The target is a 1,4-dihydroxy-2-naphthoyl-CoA hydrolase from Andreprevotia, or possibly one domain of it. The site combined its N-terminal segment with a pair of strands, the turn between them and a few neighboring residues.

Target sequence: MSIWYRNYAVADLDKLCADTAVSYLDIRFAELGEDFVSASMPVDARTVQPMRVLHGGASCLLAETLGSVASNLVINPDAFYAVGAEINASHLRPATRGRVTGIARPIRLGSSQHVWDIRIENEAGGLVCIARLTNVVRRRRDSVERD

Starting design, a 94-residue minibinder: MKKLSKKQKEKIRKRYEKFIKKLEEILPKSDKYTLQDLVNALYEHTIDDNAGDYFLEILRKLRELKKKNGGKLSVKEAIEFAIKELKKIAKLYQ

Structure prediction before any mutation:
């Protein structure tokens, strides 16, 4: 029993993000659990800031990606879509190599808003970033009430 | 904690009562549905910006019930449990 509207596979998520900023940064979805989604992102020239540690903005992009994908998997895609409205983040540890892994879990699933908790860890399990993403859920114009 | 008007409470309560009635109508036909069909219906009919987080709470309780039953839960049992939980929730909005 999952929070996802359809029986999605993790491979579907990578395909969804092909030819986007997500694939450009080599963000890869790792797991689609019953109530969470995870992805990894490299720490290299694509994602570091001038001091060669992971850019806080790259962590925010990973968090935004996870929460936005998660909302769009929860809703009925024929009737609704979800878009990011606000993100906040606290950057707790530097990351200098390897990959970081983010996990998104639901805080609240409202009718017009979703709130996600995103935690990003280094390979040692150290907490690199905590984020909260608020998405707005909108009804599609041609999806008038069914049944 | 947001305090709801009498009109807002009535709207939420009627939505829950309508959904309960729908579940009661399909209960004799439960073998035609999956557990995921119930979870999707719970999302569609219980989420509300002005209500508690009942979708996630009911889903957590259904998972616990399945675990307690050795990883087995029929669609009929799940619907019966959901109706019981939804009746409790509807009562909060009287």
């Amino acid at each position: 029993m999952s929070i996802w509207y359809r029986n999605y596979a993790v491979a579907d998520l990578d395909k969804l993000c092909a030819d986007t900023a997500v694939s450009y940064l080599d963000i890869r979805f790792a797991e689609l659990g019953e109530d969470f989604v995870s992805a990894s992102m490299p720490v290299d020239a694509r994602t570091v800031q001038p001091m060669r540690v992971l850019h806080g903005g790259a962590s925010c992009l990973l968090a935004e990606t996870l929460g936005s994908v998660a909302s769009n998997l929860v809703i009925n895609p024929d009737a609704f879509y979800a878009v990011g409205a606000e993100i906040n983040a606290s950057h707790l540890r530097p990351a200098t190599r390897g990959r970081v892994t983010g996990i998104a879990r639901p805080i609240r699933l409202g009718s017009s808003q979703h709130v996600w908790d995103i935690r990003i860890e280094n390979e040692a399990g150290g907490l690199v970033c905590i984020a909260r993403l608020t998405n707005v859920v909108r009804r599609r114009r041609d999806s008038v009430e069914r049944d | 904690m947001k305090k709801l008007s009498k009109k807002q409470k009535e709207k939420i309560r009627k939505r829950y009562e309508k959904f309960i009635k729908k579940l009661e109508e399909i209960l004799p036909k439960s073998d035609k549905y999956t557990l995921q069909d119930l979870v999707n219906a719970l999302y569609e009919h219980t989420i509300d910006d002005n209500a508690g987080d009942y979708f996630l709470e009911i889903l957590r309780k259904l998972r616990e019930l399945k675990k307690k039953n050795g990883g087995k839960l029929s669609v009929k049992e799940a619907i019966e449990f959901a109706i019981k939980e939804l009746k409790k929730i509807a009562k909060l909005y009287q």

The binder began with its second and third helices, and the loop joining them, against the target. They covered the target's Met1 to Tyr5, much of Pro106 to His114, and the nearby Glu34, Asp35, Val74 and Ile75. Every complex described here was modeled, and every binding outcome was predicted from those models rather than measured.

## Step 1: L35W, I47P and L62Y

Binder Leu35 in helix 2 and Leu62 in helix 3 both rested against target Met1, while Ile47 in the loop lay against target Gly110 and Ser111. With all three swapped, the design was predicted to bind far worse than the start, and no reliable complex emerged. Two large rings may have crowded Met1, or proline may have strained the loop, but the effects could not be separated.

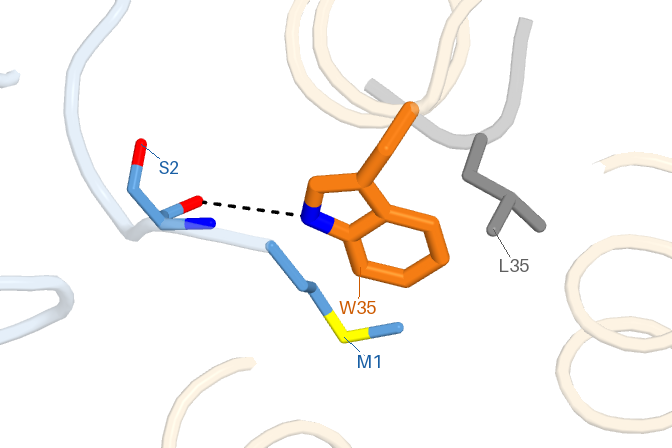
L35W near target Met1 and Ser2, with the old side chain in gray, the new one in orange and target residues in blue. The close-ups each come from a single predicted structure, whose polar contacts are dashed; the text goes by what most predictions agree on, which may be fewer bonds.

## Step 2: R63W

Binder Arg63, in helix 3, formed salt bridges with target Glu34 and Asp35 and hydrogen bonds to the backbone of Met1 and Glu34. Tryptophan here was expected to help, and this design became the current lead.

Trp63 gave up the salt bridges but kept the bond to Met1 and lay against Met1, Glu34 and Asp35. Binder Leu59 also reached target Ile3, and binder Leu73 reached Met1. Covering this patch with a broad ring was probably worth more than charge pairs, which compete with water at a protein surface.

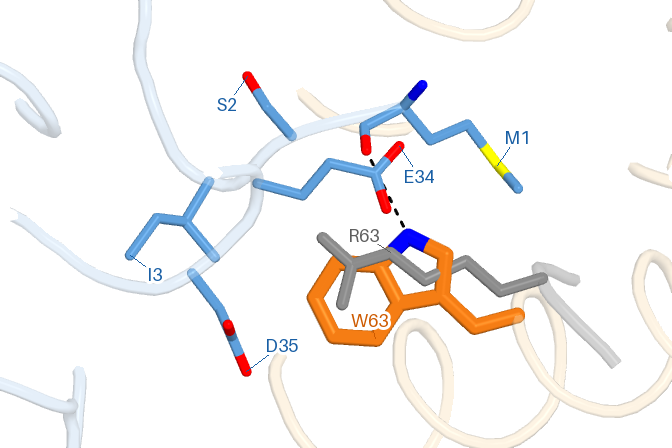
R63W beside target Met1, Glu34 and Asp35.

## Step 3: L59F

Leu59, one turn earlier in the binder's third helix, touched target Met1 and Ile3. The phenylalanine variant was far inferior to the current lead by the score. Its placement on the target was too uncertain to read contacts from, so the cause remained unclear.

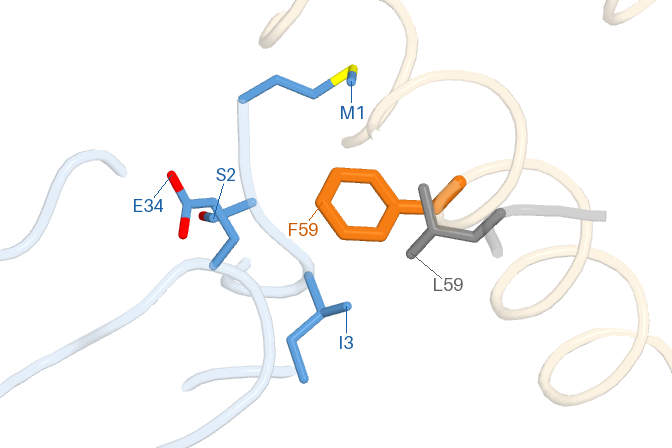
L59F near target Met1, Ile3 and Glu34.

## Step 4: L56N

Binder Leu56, also in helix 3, sat on the target strand bearing Pro106, Arg108 and Leu109. Asparagine was expected to hurt badly, and the model found no convincing way to dock the variant. A polar amide is probably a poor substitute on a surface made of proline, leucine and the hydrocarbon stem of arginine.

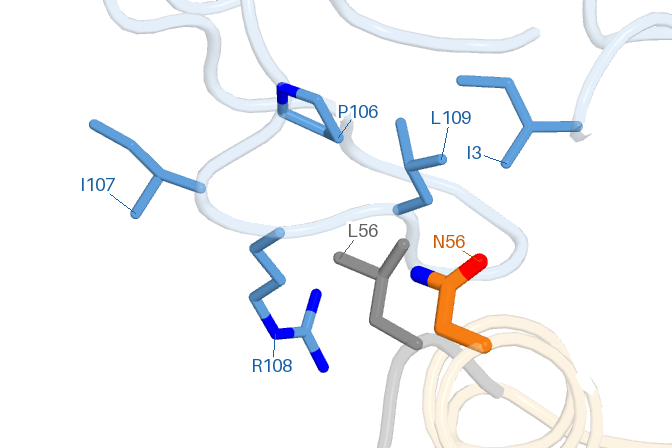
L56N facing target Pro106, Arg108 and Leu109.

## Step 5: I47S, W63R and F81E

In the binder, Ile47 only grazed target Ser111, Trp63 covered target Met1, Glu34 and Asp35, and Phe81 in helix 4 had no lasting contact with the target. The combination was predicted to bind worse.

Ser47 met target Gly110 and made a backbone hydrogen bond with Ser111, Arg63 paired with target Asp35, and Glu81 stayed clear. Binder Val39 lost Met1. Giving up tryptophan plausibly contributed, given step 2, though a charge replacing Phe81 might also have unsettled the binder's fold.

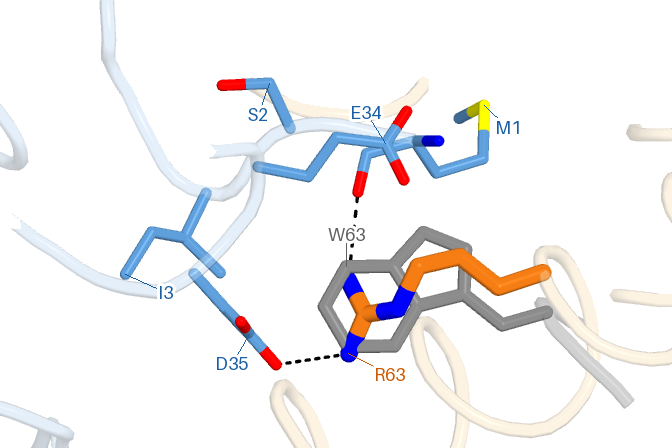
W63R beside target Met1, Glu34 and Asp35.

## Step 6: Y43W

Binder Tyr43, in helix 2, nestled against target Val74, Ile75 and Leu109 and hydrogen-bonded to His114 and the Gly110 backbone. By the score, tryptophan was far inferior, and it yielded no trustworthy complex. Tyrosine likely suited this spot by offering both a ring for the nonpolar residues and a hydroxyl for the polar partners. Tryptophan is bulkier and lacks that hydroxyl.

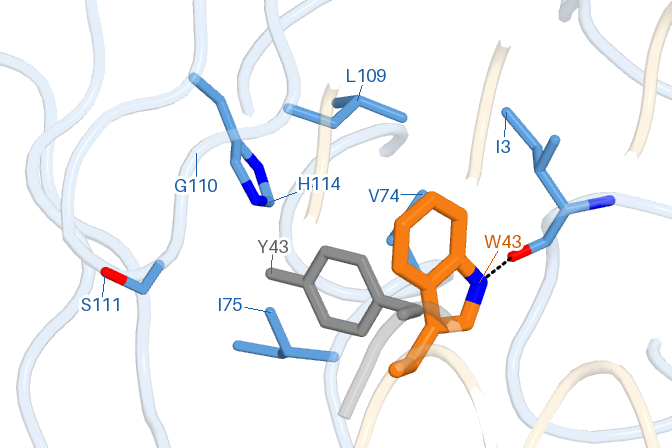
Y43W among target Val74, Ile75, Leu109 and His114.

## Step 7: W63K

This swap replaced the binder ring that covered target Met1, Glu34 and Asp35 and bonded to the Met1 backbone. Lysine was expected to hurt.

Lys63 touched Met1 and formed salt bridges with both acids, but the backbone bond disappeared, as did those from binder Gln36 and Asn40 to target Trp4 and Tyr5. As with arginine, matching the target's charge apparently counted for less than covering its surface.

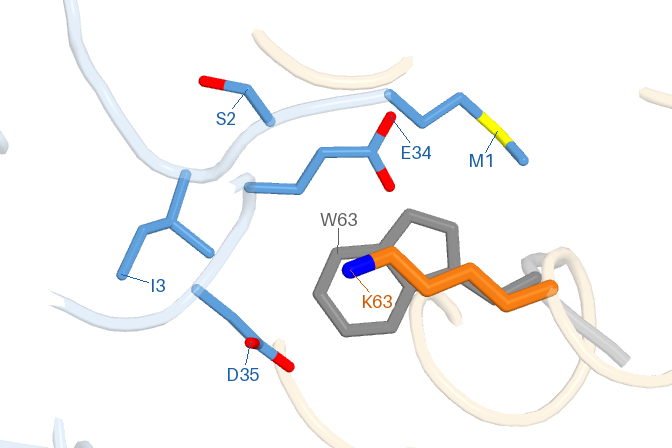
W63K next to target Met1, Glu34 and Asp35.

## Step 8: K66I

Binder Lys66, farther along helix 3, just brushed target Met1. The isoleucine variant was predicted to bind worse. Ile66 did settle against Met1, but binder Leu73 lost its contact there, so one nonpolar contact may simply have displaced another. Isoleucine's branched side chain is also less favorable in a helix.

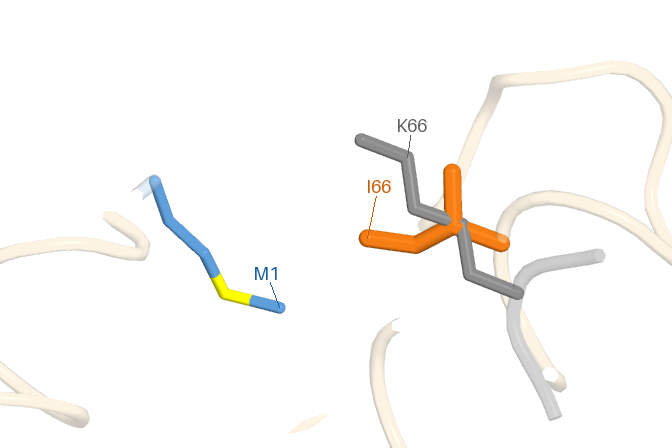
K66I near target Met1.

## Step 9: K18Y, L35M and G52V

Binder Lys18 in helix 1 formed a salt bridge with target Asp147, Leu35 touched target Met1, and Gly52 in helix 3 skimmed target Arg108. Together the swaps were inferior to the current lead by the score.

Tyr18 made no persistent contact, Met35 still met Met1, and Val52 came no closer to Arg108. Binder Leu73 again lost Met1. The missing salt bridge may have mattered, but no swap was tested alone.

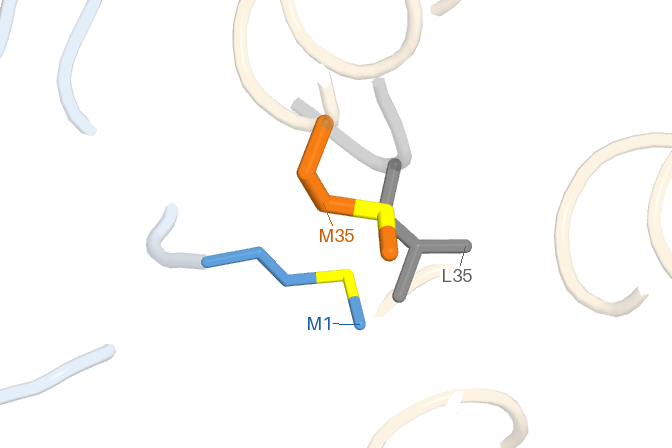
L35M against target Met1.

## Step 10: L56D

Aspartate replaced binder Leu56 over target Pro106, Arg108 and Leu109. This design was predicted to bind far worse and could not be placed reliably. Although Arg108 offered an opposite charge, aspartate fared as asparagine had, suggesting that the position needed nonpolar surface.

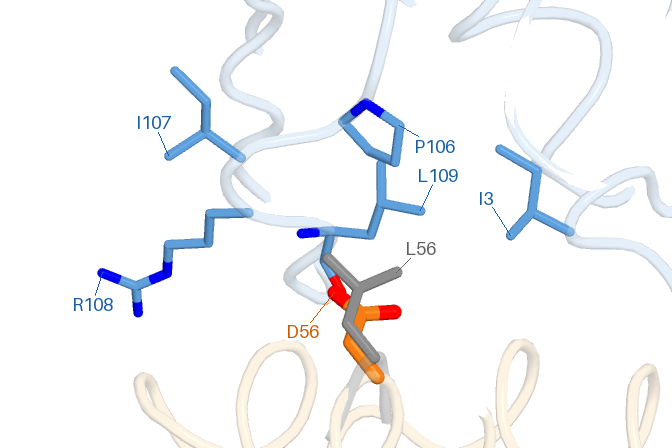
L56D near target Pro106, Arg108 and Leu109, with the variant laid onto the earlier design's pose.

## Step 11: D48L

Asp48, in the binder's loop, made only glancing contact with target Arg108 and Ser111. Leucine was expected to hurt.

Leu48 found no stable partner, and binder Asp49 lost its backbone hydrogen bond to Arg108. New links appeared from binder Ile47, Asn50 and Asp53 to target Phe80, Ser111 and Arg108, respectively, but evidently did not compensate. Asp48 may have helped shape the loop, as aspartates often do just before a helix.

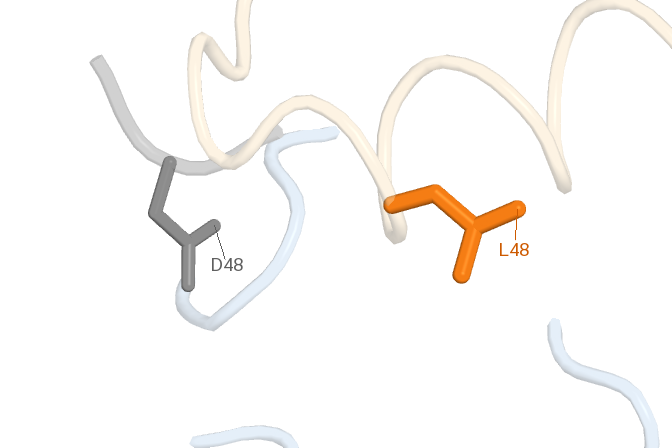
D48L, with the old binder laid onto the new pose and no target residue close enough to draw.

## Step 12: D49E

Binder Asp49, at the start of helix 3, hydrogen-bonded through its backbone to target Arg108. Glutamate was expected to hurt greatly, and no dependable pose was found. The charge was unchanged, so length was the likely problem. In the starting design, Asp49 had also bonded to the target's Ser111 and Ser112 turn, a close fit that an extra methylene could spoil.

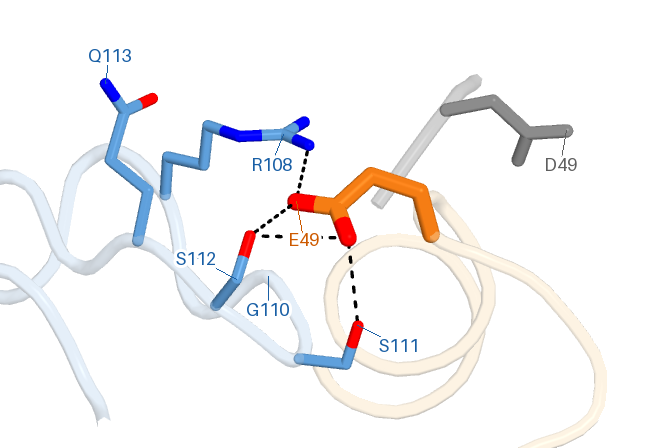
D49E near target Arg108, Ser111 and Ser112.

## Step 13: L35Q

Binder Leu35, which lay against target Met1, was this time swapped alone. Glutamine was predicted to bind about equally well, and the current lead stayed. Gln35 kept the Met1 contact, although binder Leu73 lost its own. The position was probably exposed enough for an amide to face water while its carbon stem touched methionine.

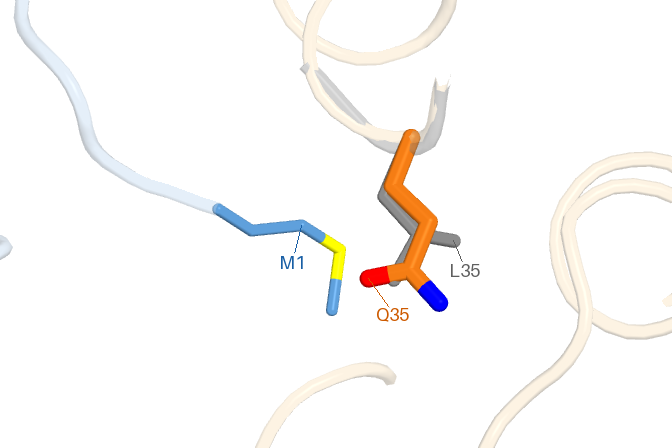
L35Q beside target Met1.

## Step 14: D48T

Threonine replaced binder Asp48, with its light contacts to target Arg108 and Ser111. The result was inferior by the score. Thr48 made a backbone hydrogen bond to Arg108, while binder Asp49 lost one. Leucine had cost the same Asp49 bond, hinting that Asp48 mattered by positioning its neighbor.

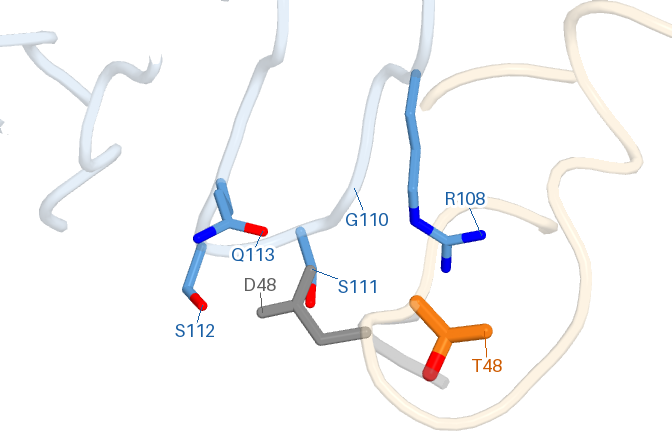
D48T near target Arg108 and Ser111.

## Step 15: I47F, N50E and L59F

Binder Ile47 grazed target Ser111, Asn50 in helix 3 had no consistent partner, and Leu59 touched target Met1 and Ile3. The trio was predicted to bind better and became the current lead, carrying Trp63 along.

Phe47 still only grazed Ser111, Glu50 brushed target Arg108, and Phe59 spread across Met1, Ser2, Ile3 and Glu34. Binder Asp48 gained a backbone bond with Ser111, and Asp53 a salt bridge with Arg108. Binder Asp49 lost its bond to Arg108, and Trp63 its bond to Met1 and contact with Asp35. Since L59F alone had fared so poorly, its partners may have reseated the binder enough to accommodate it.

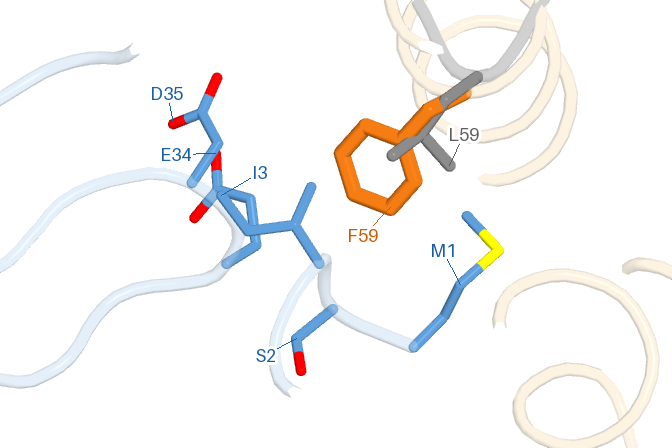
L59F against target Met1, Ser2, Ile3 and Glu34.

## Step 16: F59L

Binder Phe59, spanning target Met1 to Ile3 and Glu34, went back to leucine. The two designs were about level by the score, so Phe59 was kept.

Leu59 only skimmed Met1 and Ile3, but binder Trp63 regained its Met1 bond and Asp35 contact, and binder Leu73 returned to Met1. Neighbors apparently made up for the smaller residue. The previous gain therefore probably came from I47F, N50E or both, despite their sparse direct contacts.

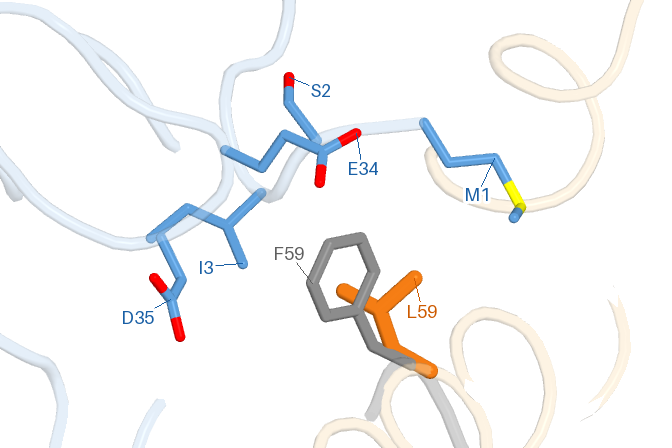
F59L near target Met1, Ile3 and Glu34.

## Step 17: F55Y

Binder Phe55, in helix 3, lay against target Ile3 and Leu109. Adding a hydroxyl was expected to hurt. Tyr55 kept Leu109 but lost Ile3, while binder Asp48 and Asp49 lost their bonds to target Ser111 and Gln113, respectively. The hydroxyl probably fitted poorly in this nonpolar spot and nudged the binder out of position.

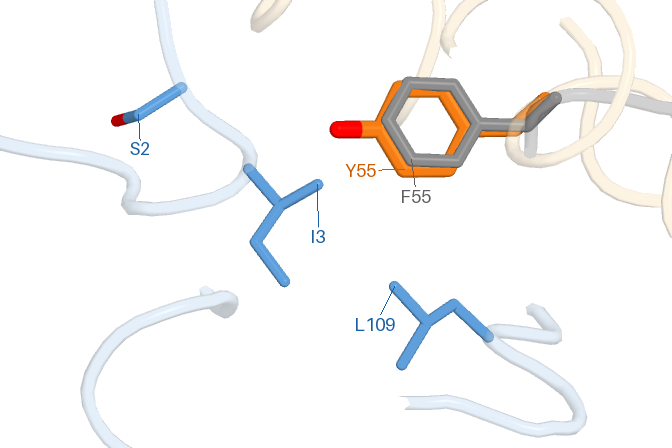
F55Y next to target Ile3 and Leu109.

## Step 18: E44D, D53A and F59M

Binder Glu44 in helix 2 hydrogen-bonded to target Tyr5, Asp53 paired with target Arg108, and Phe59 covered target Met1 to Ile3 and Glu34. This set was predicted to bind worse.

Asp44 kept the Tyr5 bond, Ala53 scarcely reached Arg108, and Met59 touched only Met1, with binder Trp63 picking up contacts nearby. Because a smaller residue at 59 had been tolerated, the lost salt bridge was a plausible cause, though it was not isolated.

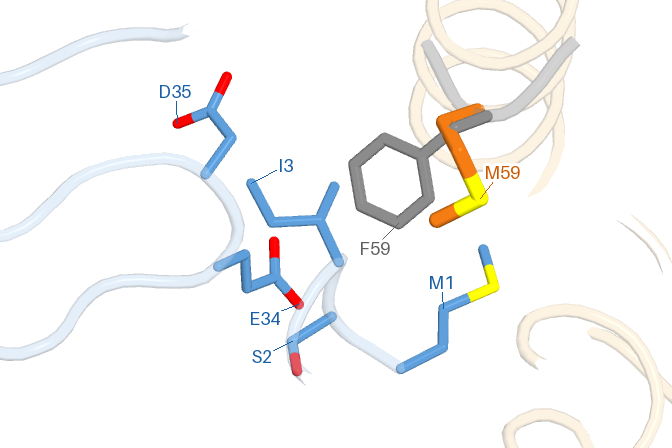
F59M near target Met1, Ile3 and Glu34.

## What the predictions favored

The best design was the one from step 15, carrying I47F, N50E, L59F and R63W. It was predicted to bind far better than the start, with a confidently modeled interface.

Final design: MKKLSKKQKEKIRKRYEKFIKKLEEILPKSDKYTLQDLVNALYEHTFDDEAGDYFLEIFRKLWELKKKNGGKLSVKEAIEFAIKELKKIAKLYQ

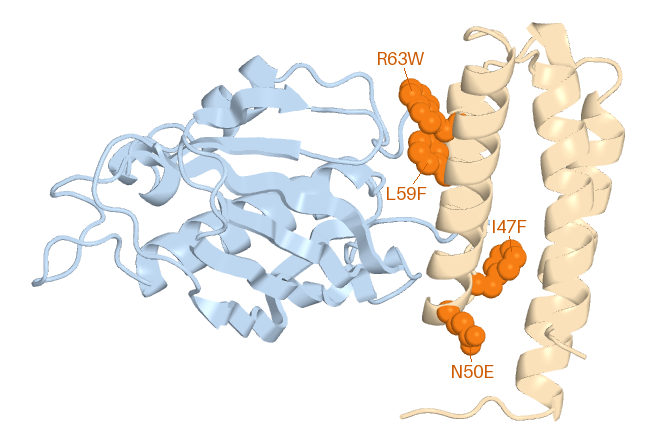
The final complex, with the target in pale blue, the binder in pale orange and side chains that differ from the start as orange spheres.

The predictions favored nonpolar cover for the target's N-terminus and strand. Binder position 56 did best with leucine over target Pro106 and Leu109, and 55 with phenylalanine against Ile3 and Leu109. Position 43 called for tyrosine, whose ring met target Val74 and Ile75 while its hydroxyl could reach His114. Around target Met1, tryptophan at 63 outdid positive charges, 35 accepted leucine or glutamine, and 59 accepted leucine or, alongside Phe47 and Glu50, phenylalanine.

At the target's Gly110 to Gln113 turn, the models preferred short acidic side chains, binder Asp48 and Asp49. Binder Asp53 paired with target Arg108, while Gln36, Asn40 and Glu44 hydrogen-bonded along target Ser2 to Tyr5, though none of these was tested alone.

The swaps to avoid, by these predictions, were polar groups at binder positions 55 and 56, a larger ring at 43, a longer acid at 49, leucine or threonine at 48, isoleucine at 66, and trading the ring at 63 for salt bridges.